# Designing a minibinder for Weissella acylphosphatase

The target is an acylphosphatase from Weissella, or possibly one domain of it.

Target sequence: MTIQAIQVQVTGRVQGVGFRYFVKLEAKRLGLVGSATNQADGSVLALAQGEETVLADFIDFLTHRQPAPYGRVDAVQQKIVAVNPQLTRFETH

Starting binder, 73 residues: SLTPAERADLRKLRDVLELLREDYVEEGEPFEEYEQDFLDIVGSFAQHFADRPAFQRIRRRMLRFLLRARAAQ

Backbone model:
């Protein structure tokens, strides 16, 4: 059992379609903490922290499940980042 | 009339807007995030359902909650 944190850049039609909220719902279902934030370039930056295998499920969701019904995920890029033990919720910004 | 797929989409809209409202009311999410997420979600569905009475009933009901919350700010 290993707690990790990842940063995920999501590109596509992911702003203005409710994407951040749909991502928050799945993150909460999976027991993850972190955030999903709109970026100036039109992408969404997600920070997700939790158990390693659950983070893999979260990446699968973003990549394959098209979280927003009328949006479209074109690409997902992830990297490992430092764990922040003060995170207690999943927020949207 | 609505196809089965369209009915499923509108049920998803109703369920998600109810969860969004609950996040604001029960979990103390900021009004600005509630408003922005509401407008994004409803706006994206409206591109496909604007003329459908079933969509307008959902939108009208849930917009009433948003407008009352806005007035309380």
């Amino acid at each position: 059992m290993t707690i990790q944190a990842i940063q995920v850049q999501v590109t596509g039609r992911v702003q203005g379609v409710g994407f951040r909220y749909f991502v928050k719902l799945e993150a909460k279902r999976l027991g993850l903490v972190g955030s999903a934030t709109n970026q100036a370039d039109g992408s969404v930056l997600a920070l997700a922290q939790g158990e390693e295998t659950v983070l893999a499920d979260f990446i699968d969701f973003l990549t394959h499940r098209q979280p927003a019904p009328y949006g479209r995920v074109d690409a997902v890029q992830q990297k490992i980042v430092a764990v922040n033990p003060q995170l207690t919720r999943f927020e949207t910004h | 009339s609505l196809t089965p797929a369209e009915r499923a989409d509108l049920r998803k809209l109703r369920d998600v807007l109810e969860l969004l409202r609950e996040d604001y009311v029960e979990e103390g999410e900021p009004f600005e995030e509630y408003e922005q997420d509401f407008l994004d979600i409803v706006g994206s569905f409206a591109q496909h359902f604007a003329d459908r009475p079933a969509f307008q009933r959902i939108r009208r009901r849930m917009l009433r909650f948003l407008l009352r919350a806005r007035a309380a700010q």

The site spans a target helix bearing Arg20, Tyr21, Phe22, Lys24, Leu25 and Lys28, loops containing Gly16 to Gly18, Pro69, Tyr70 and Arg89, and a strand containing Thr92. The binder faces it with two helices and their connecting loop.

All structures and outcomes here come from computer predictions of the interface, not from measurements. Each variant makes replacements in the binder and is compared with the reference, the best design so far.

## 1. Position 49

What does Phe49→Tyr, in the binder's second helix, do?

Computed binding is essentially unchanged, so the starting design remains the reference. Either ring only grazes target Tyr70, and the added hydroxyl finds no partner on the target.

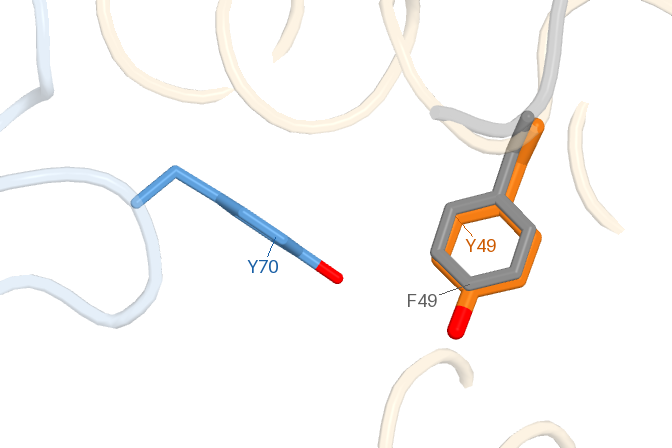
Phe49→Tyr beside target Tyr70, with the old side chain gray, the new one orange and target residues blue. Throughout, dashed lines are the polar contacts of just the one model drawn; the text goes by what most predictions agree on, which may be fewer bonds.

## 2. Positions 19 and 40

How does Leu19→Val + Asp40→Leu, one in each helix, fare?

The pair is predicted to diminish binding greatly and is dropped. Val19 touches target Lys24 and Leu25 but lacks leucine's backbone hydrogen bond to target Tyr21. Leu40 lies against target Gly16 and Val17 but cannot keep aspartate's salt bridge to Arg20. Either loss could be responsible.

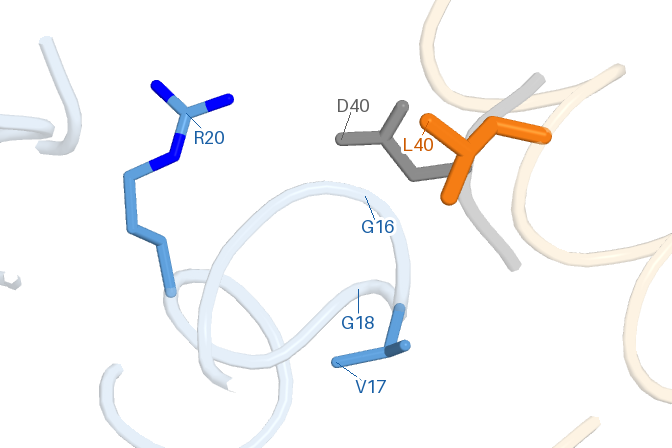
Asp40→Leu with target Gly16, Val17, Gly18 and Arg20.

## 3. Position 19

What follows from Leu19→Tyr in the first helix?

It is computed to be unfavorable, and leucine stays. Both residues pack against target Leu25 and make a backbone hydrogen bond to target Tyr21, so the contacts leave the decline unexplained.

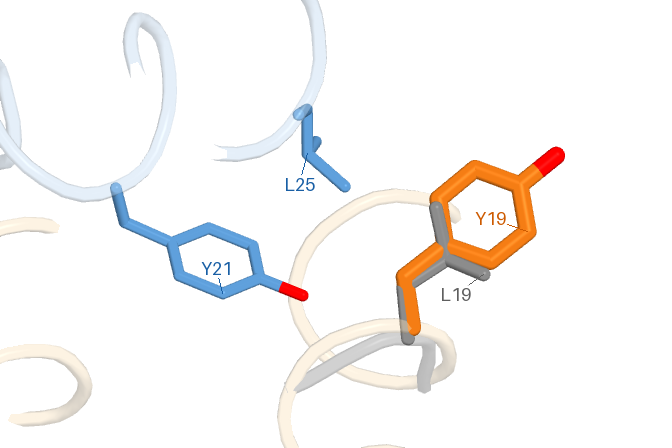
Leu19→Tyr with target Tyr21 and Leu25.

## 4. Positions 37 and 44

What is the effect of Asp37→Tyr + Ser44→Met in the second helix?

Computed binding goes down sharply, and neither is kept. Tyr37 trades a salt bridge with target Arg20 for a hydrogen bond and packing, while Met44 reaches beyond target Val17 to Tyr70. The first helix loses hydrogen bonds to target Tyr21 and Tyr70, suggesting that the added bulk disturbs its seating.

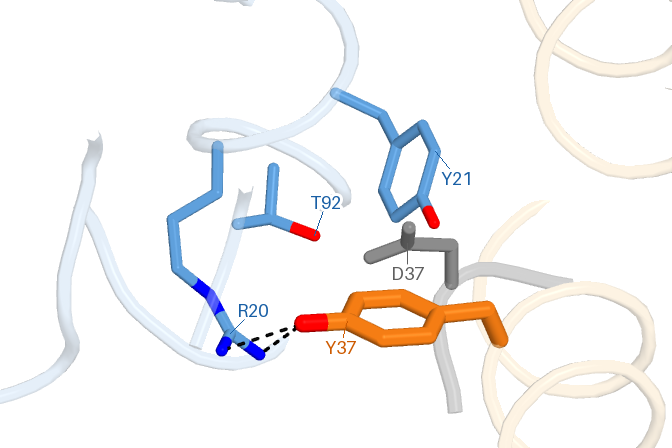
Asp37→Tyr with target Arg20, Tyr21 and Thr92.

## 5. Positions 9 and 45

How does the complex respond to Asp9→Glu + Phe45→Leu?

The pair is predicted to destabilize the complex severely and is discarded. In the reference, Asp9 of the first helix hydrogen-bonds to target Tyr70, and Phe45 of the second rests on target Pro69 and Tyr70. The variant has no reliably predicted placement, so its contacts cannot be interpreted.

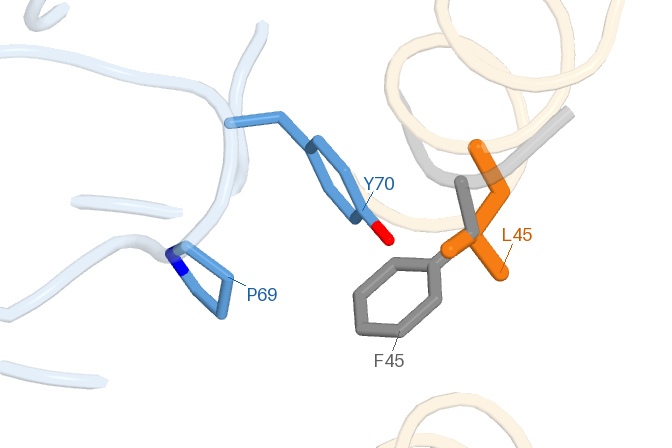
Phe45→Leu with target Pro69 and Tyr70.

## 6. Position 29

What happens with Glu29→Met, in the loop between the binder's helices?

It is predicted to boost binding and becomes the reference. Glutamate forms salt bridges with target Lys24 and Arg89, whereas methionine packs against target Tyr21, as binder Leu19 now does too. Covering that ring with nonpolar groups may be worth more than the ion pairs, which compete with water.

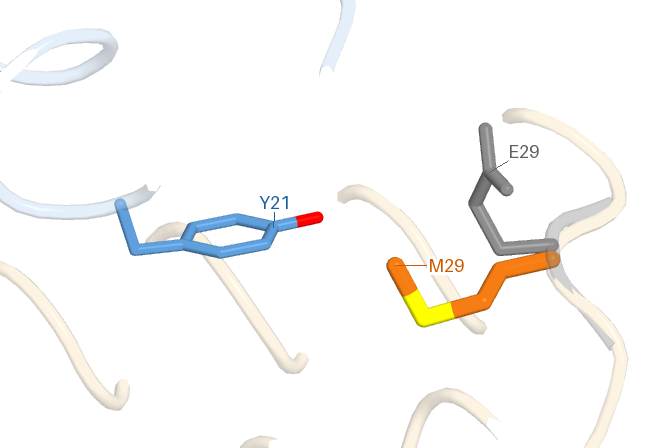
Glu29→Met near target Tyr21, with the old binder superimposed on the new pose.

## 7. Position 44

What comes of Ser44→Ala?

This replacement is predicted to impair binding, so serine stays. Serine sits against target Val17, while alanine loses that contact and only brushes target Tyr70. Removing the hydroxyl seems to loosen a close fit.

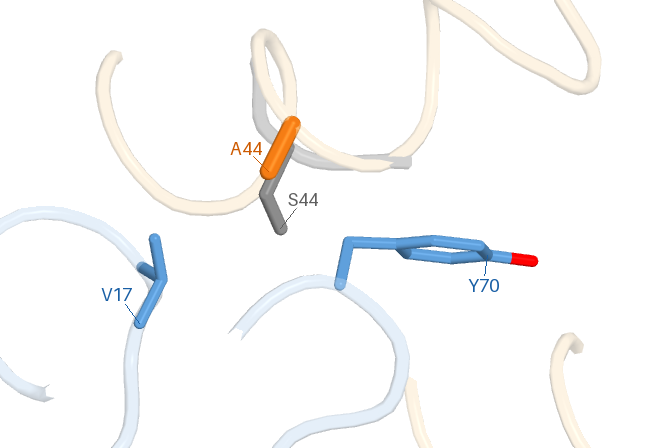
Ser44→Ala with target Val17 and Tyr70.

## 8. Position 45

Which way does Phe45→Asn move the prediction?

Computed binding goes down, and the reference stands. Phenylalanine now spans target Phe22, Pro69 and Tyr70, but asparagine reaches only Tyr70. A small polar amide is probably a poor substitute for a ring on this largely nonpolar patch.

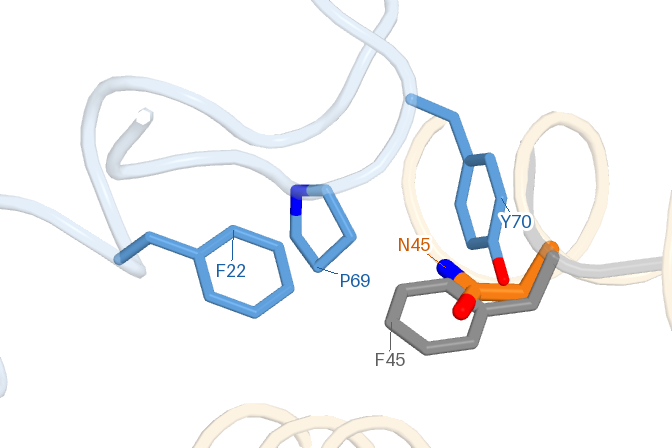
Phe45→Asn with target Phe22, Pro69 and Tyr70.

## 9. Position 23

What does Asp23→Tyr do in the first helix?

It is computed to be highly unfavorable and is set aside. Aspartate packs against target Tyr21, hydrogen-bonds to it and forms a salt bridge with target Lys24. Tyrosine exchanges all this for a hydrogen bond to the backbone of target Thr92. The short carboxylate appears well suited to serving a hydroxyl and a positive charge at once.

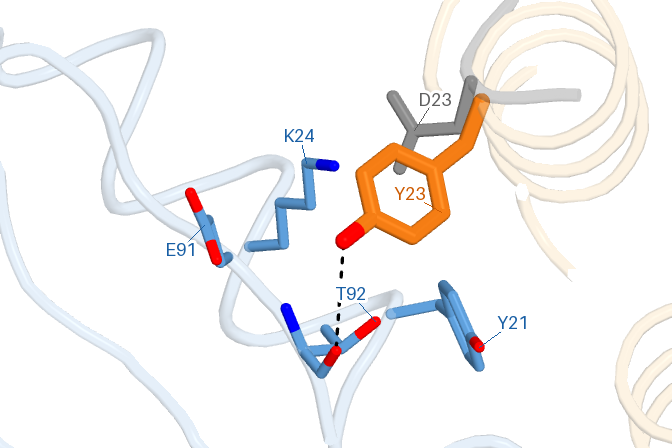
Asp23→Tyr with target Tyr21, Lys24, Glu91 and Thr92.

## 10. Position 27

How does Glu27→Gln, late in the first helix, compare?

Predicted binding holds about level, and glutamate is retained. Its salt bridge to target Arg89 dwindles to a faint contact with glutamine, while binder Leu19 and Leu20 make backbone hydrogen bonds to target Tyr21. The charge seems dispensable, or its loss is offset.

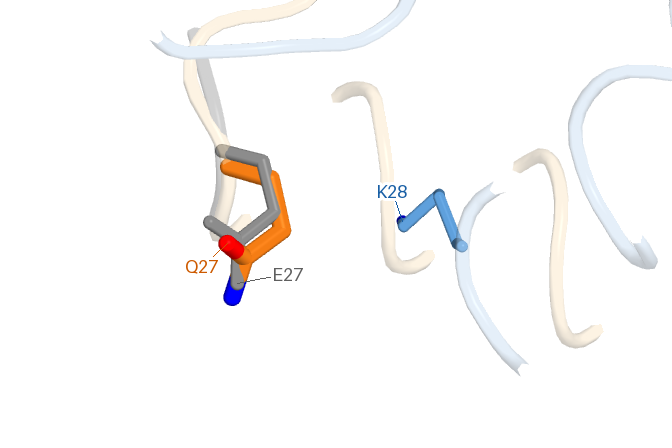
Glu27→Gln near target Lys28, with the old binder overlaid on the new pose.

## 11. Positions 37 and 49

What results from Asp37→Asn + Phe49→Tyr?

Together they are predicted to diminish binding and are not adopted. Asn37 has a hydrogen bond to target Arg20 in place of a salt bridge and no longer packs on target Tyr21. Either ring at 49 contacts target Tyr70. Tyr49 alone was neutral, which casts suspicion on Asn37, though that comparison used an earlier reference.

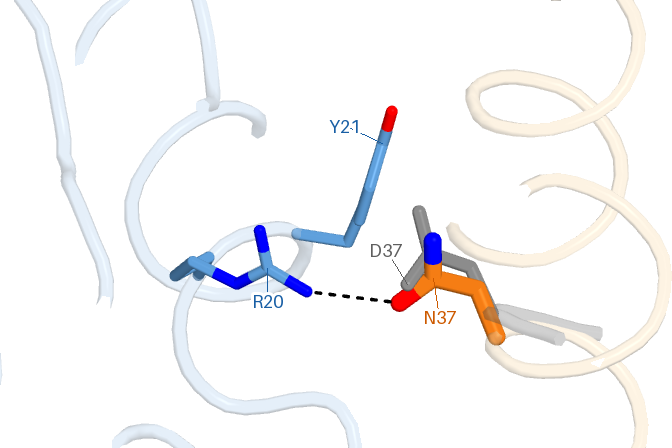
Asp37→Asn with target Arg20 and Tyr21.

## 12. Position 40

What is the outcome of Asp40→Ala?

It is predicted to destabilize the complex, so aspartate remains. Both residues touch target Gly16, and binder Asp23 loses its packing on target Tyr21. This reference shows no salt bridge from Asp40 to target Arg20, but looser attraction between the charges might still matter.

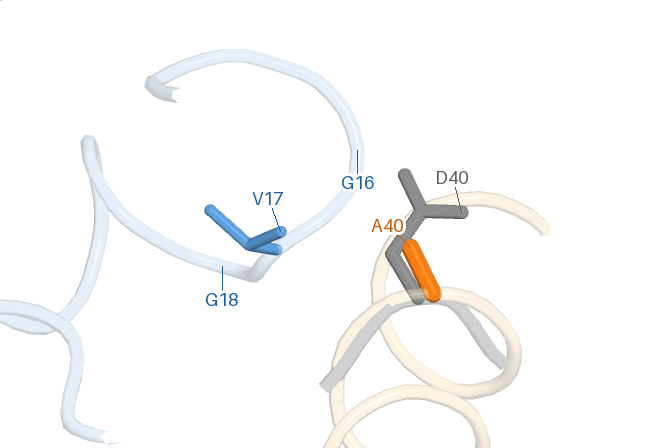
Asp40→Ala with target Gly16, Val17 and Gly18.

## 13. Position 44

How does Ser44→Arg affect the interface?

Computed binding goes down steeply, and serine is kept. Arginine adds target Tyr70 to the Val17 contact, but binder Leu19 and Asp23 lose interactions with target Tyr21. As may have happened with methionine here, a long side chain seems to reach further at the expense of the first helix's fit.

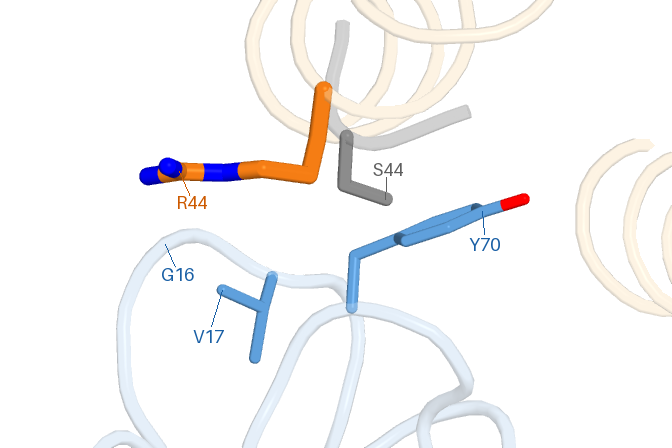
Ser44→Arg with target Gly16, Val17 and Tyr70.

## 14. Positions 16 and 19

What does Val16→Met + Leu19→Val do to the first helix's contacts?

The pair is predicted to impair binding greatly and is dropped. Met16 keeps valine's contacts with target Tyr21 and Phe22. Leu19 covers target Tyr21, Lys24, Leu25 and Lys28, whereas Val19 only skims Tyr21. The binder shifts, and new salt bridges to the target lysines apparently fail to compensate. Both Val19 variants fare badly, but neither isolates it.

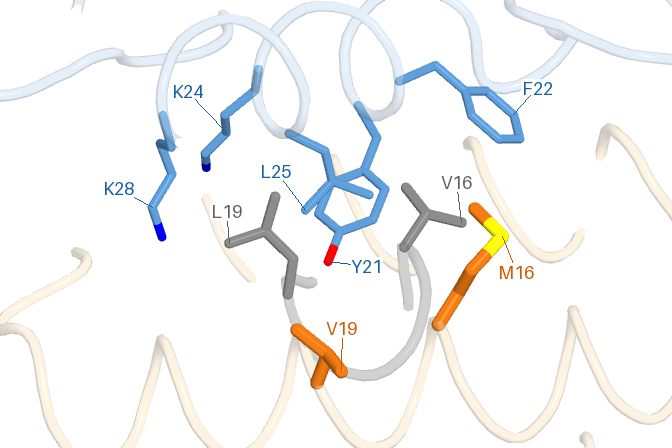
Val16→Met + Leu19→Val with target Tyr21, Phe22, Lys24, Leu25 and Lys28.

## 15. Position 41

What about Ile41→Leu in the second helix?

Computed binding scarcely moves, leaving the reference as it is. Leucine keeps isoleucine's contact with target Gly18 and adds Phe22. These similarly sized nonpolar side chains appear interchangeable here.

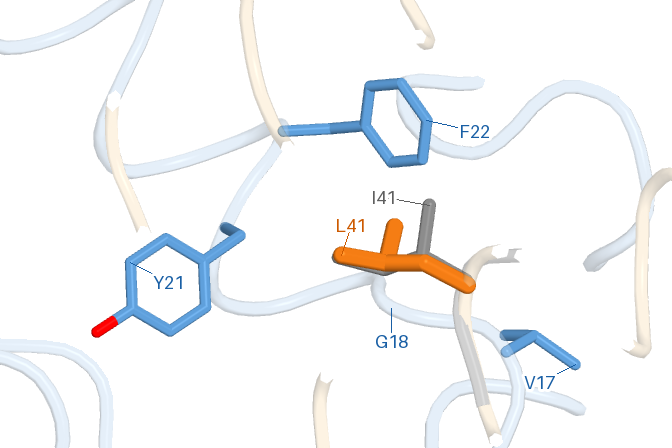
Ile41→Leu with target Val17, Gly18, Tyr21 and Phe22.

## 16. Position 9

How does Asp9→His fare?

It is computed to be roughly neutral and is not carried forward. Histidine preserves the packing on target Pro69 and the hydrogen bond to target Tyr70, and also leans on that ring. A hydrogen-bonding group seems sufficient, with or without negative charge.

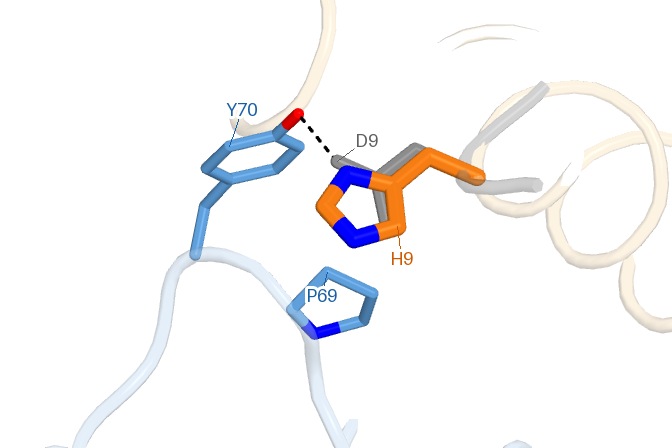
Asp9→His with target Pro69 and Tyr70.

## 17. Positions 33 and 41

What follows from Glu33→Tyr + Ile41→Phe, both in the second helix?

The combination is computed to be strongly unfavorable and is discarded. Neither residue at 33 contacts the target consistently. Phe41 extends beyond target Gly18 to Tyr21 and Phe22, while binder Phe49 leaves target Tyr70. Crowding at 41 is plausible, although Tyr33 could also contribute.

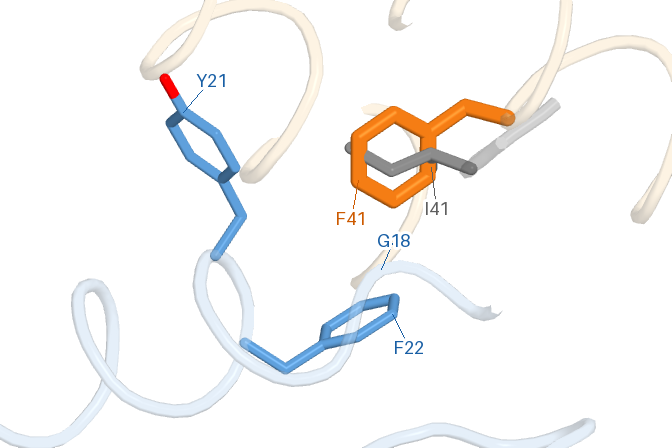
Ile41→Phe with target Gly18, Tyr21 and Phe22.

## 18. Positions 37 and 45

What is predicted for Asp37→Asn + Phe45→Tyr?

The pair is predicted to improve binding and becomes the reference, with Met29 retained. Asn37 stays against target Tyr21 and swaps the Arg20 salt bridge for a hydrogen bond to target Thr92. Tyr45 keeps target Tyr70 but leaves Phe22 and Pro69. Binder Leu19 and Leu20 gain backbone hydrogen bonds to target Tyr21. Asn37 was in an unfavorable pair earlier, so its effect may depend on context, and neither replacement can be credited alone.

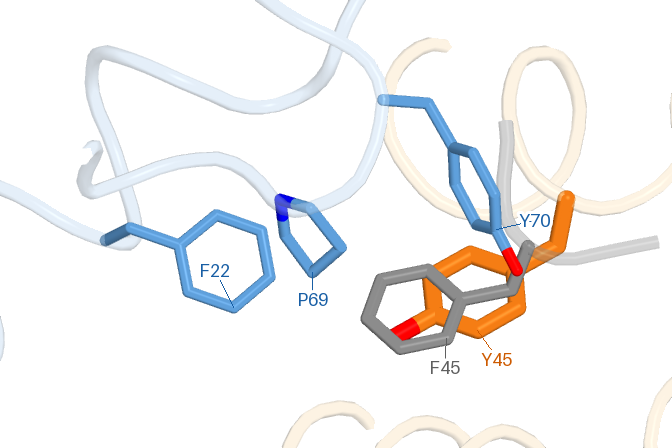
Phe45→Tyr with target Phe22, Pro69 and Tyr70.

## 19. Positions 20 and 27

How does Leu20→Ile + Glu27→Tyr, both in the first helix, compare?

Computed binding goes down, and the reference stands. Ile20 still packs on target Tyr21, but the backbone hydrogen bonds to it from binder positions 19 and 20 disappear. Tyr27 reaches target Arg89, where glutamate had no stable contact in this reference. Isoleucine's branching near the backbone may disturb the fit, but its effect is not separated from tyrosine's.

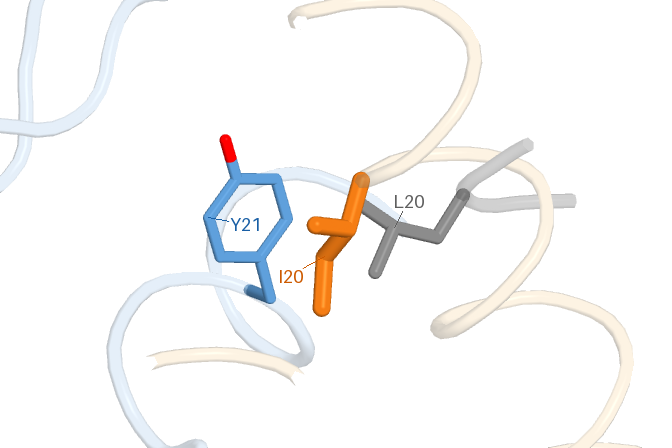
Leu20→Ile beside target Tyr21.

## What this target wants from a binder

The best design carries Glu29→Met + Asp37→Asn + Phe45→Tyr. Its interface is confidently modelled, and it is predicted to bind far better than the starting design.

Final sequence: SLTPAERADLRKLRDVLELLREDYVEEGMPFEEYEQNFLDIVGSYAQHFADRPAFQRIRRRMLRFLLRARAAQ

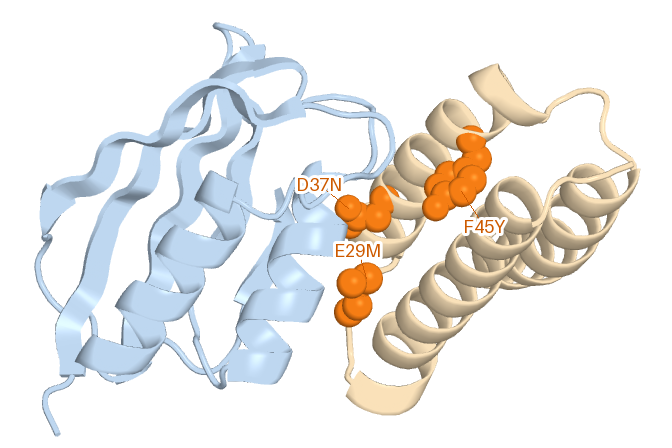
The whole final complex, with the target pale blue, the binder pale orange and the side chains that differ from the start as orange spheres.

The predictions favor enclosing target Tyr21 with nonpolar side chains at binder positions 16, 19, 20, 29 and 41. Leucine is favored at 19, methionine over glutamate at 29, and isoleucine or leucine at 41. Binder Asp23 adds a hydrogen bond to that ring's hydroxyl and a salt bridge to a target lysine.

Near target Tyr70, they favor an aromatic ring at binder position 45 and a hydrogen-bonding residue at 9. Beside the target's Gly16 to Gly18 loop, they favor aspartate at 40, which pairs with target Arg20 in the final model, and serine at 44. Binder Asn37, favorable in combination with Tyr45, joins Glu33 in hydrogen-bonding to target Thr92.

The predictions argue against tyrosine at 19 or 23, alanine at 40 or 44, arginine at 44 and asparagine at 45. Valine at 19, methionine at 44 and rings at 37 or 41 are suspect, though tested only in pairs. Extra contacts offer little predicted benefit when they disturb the fit around target Tyr21.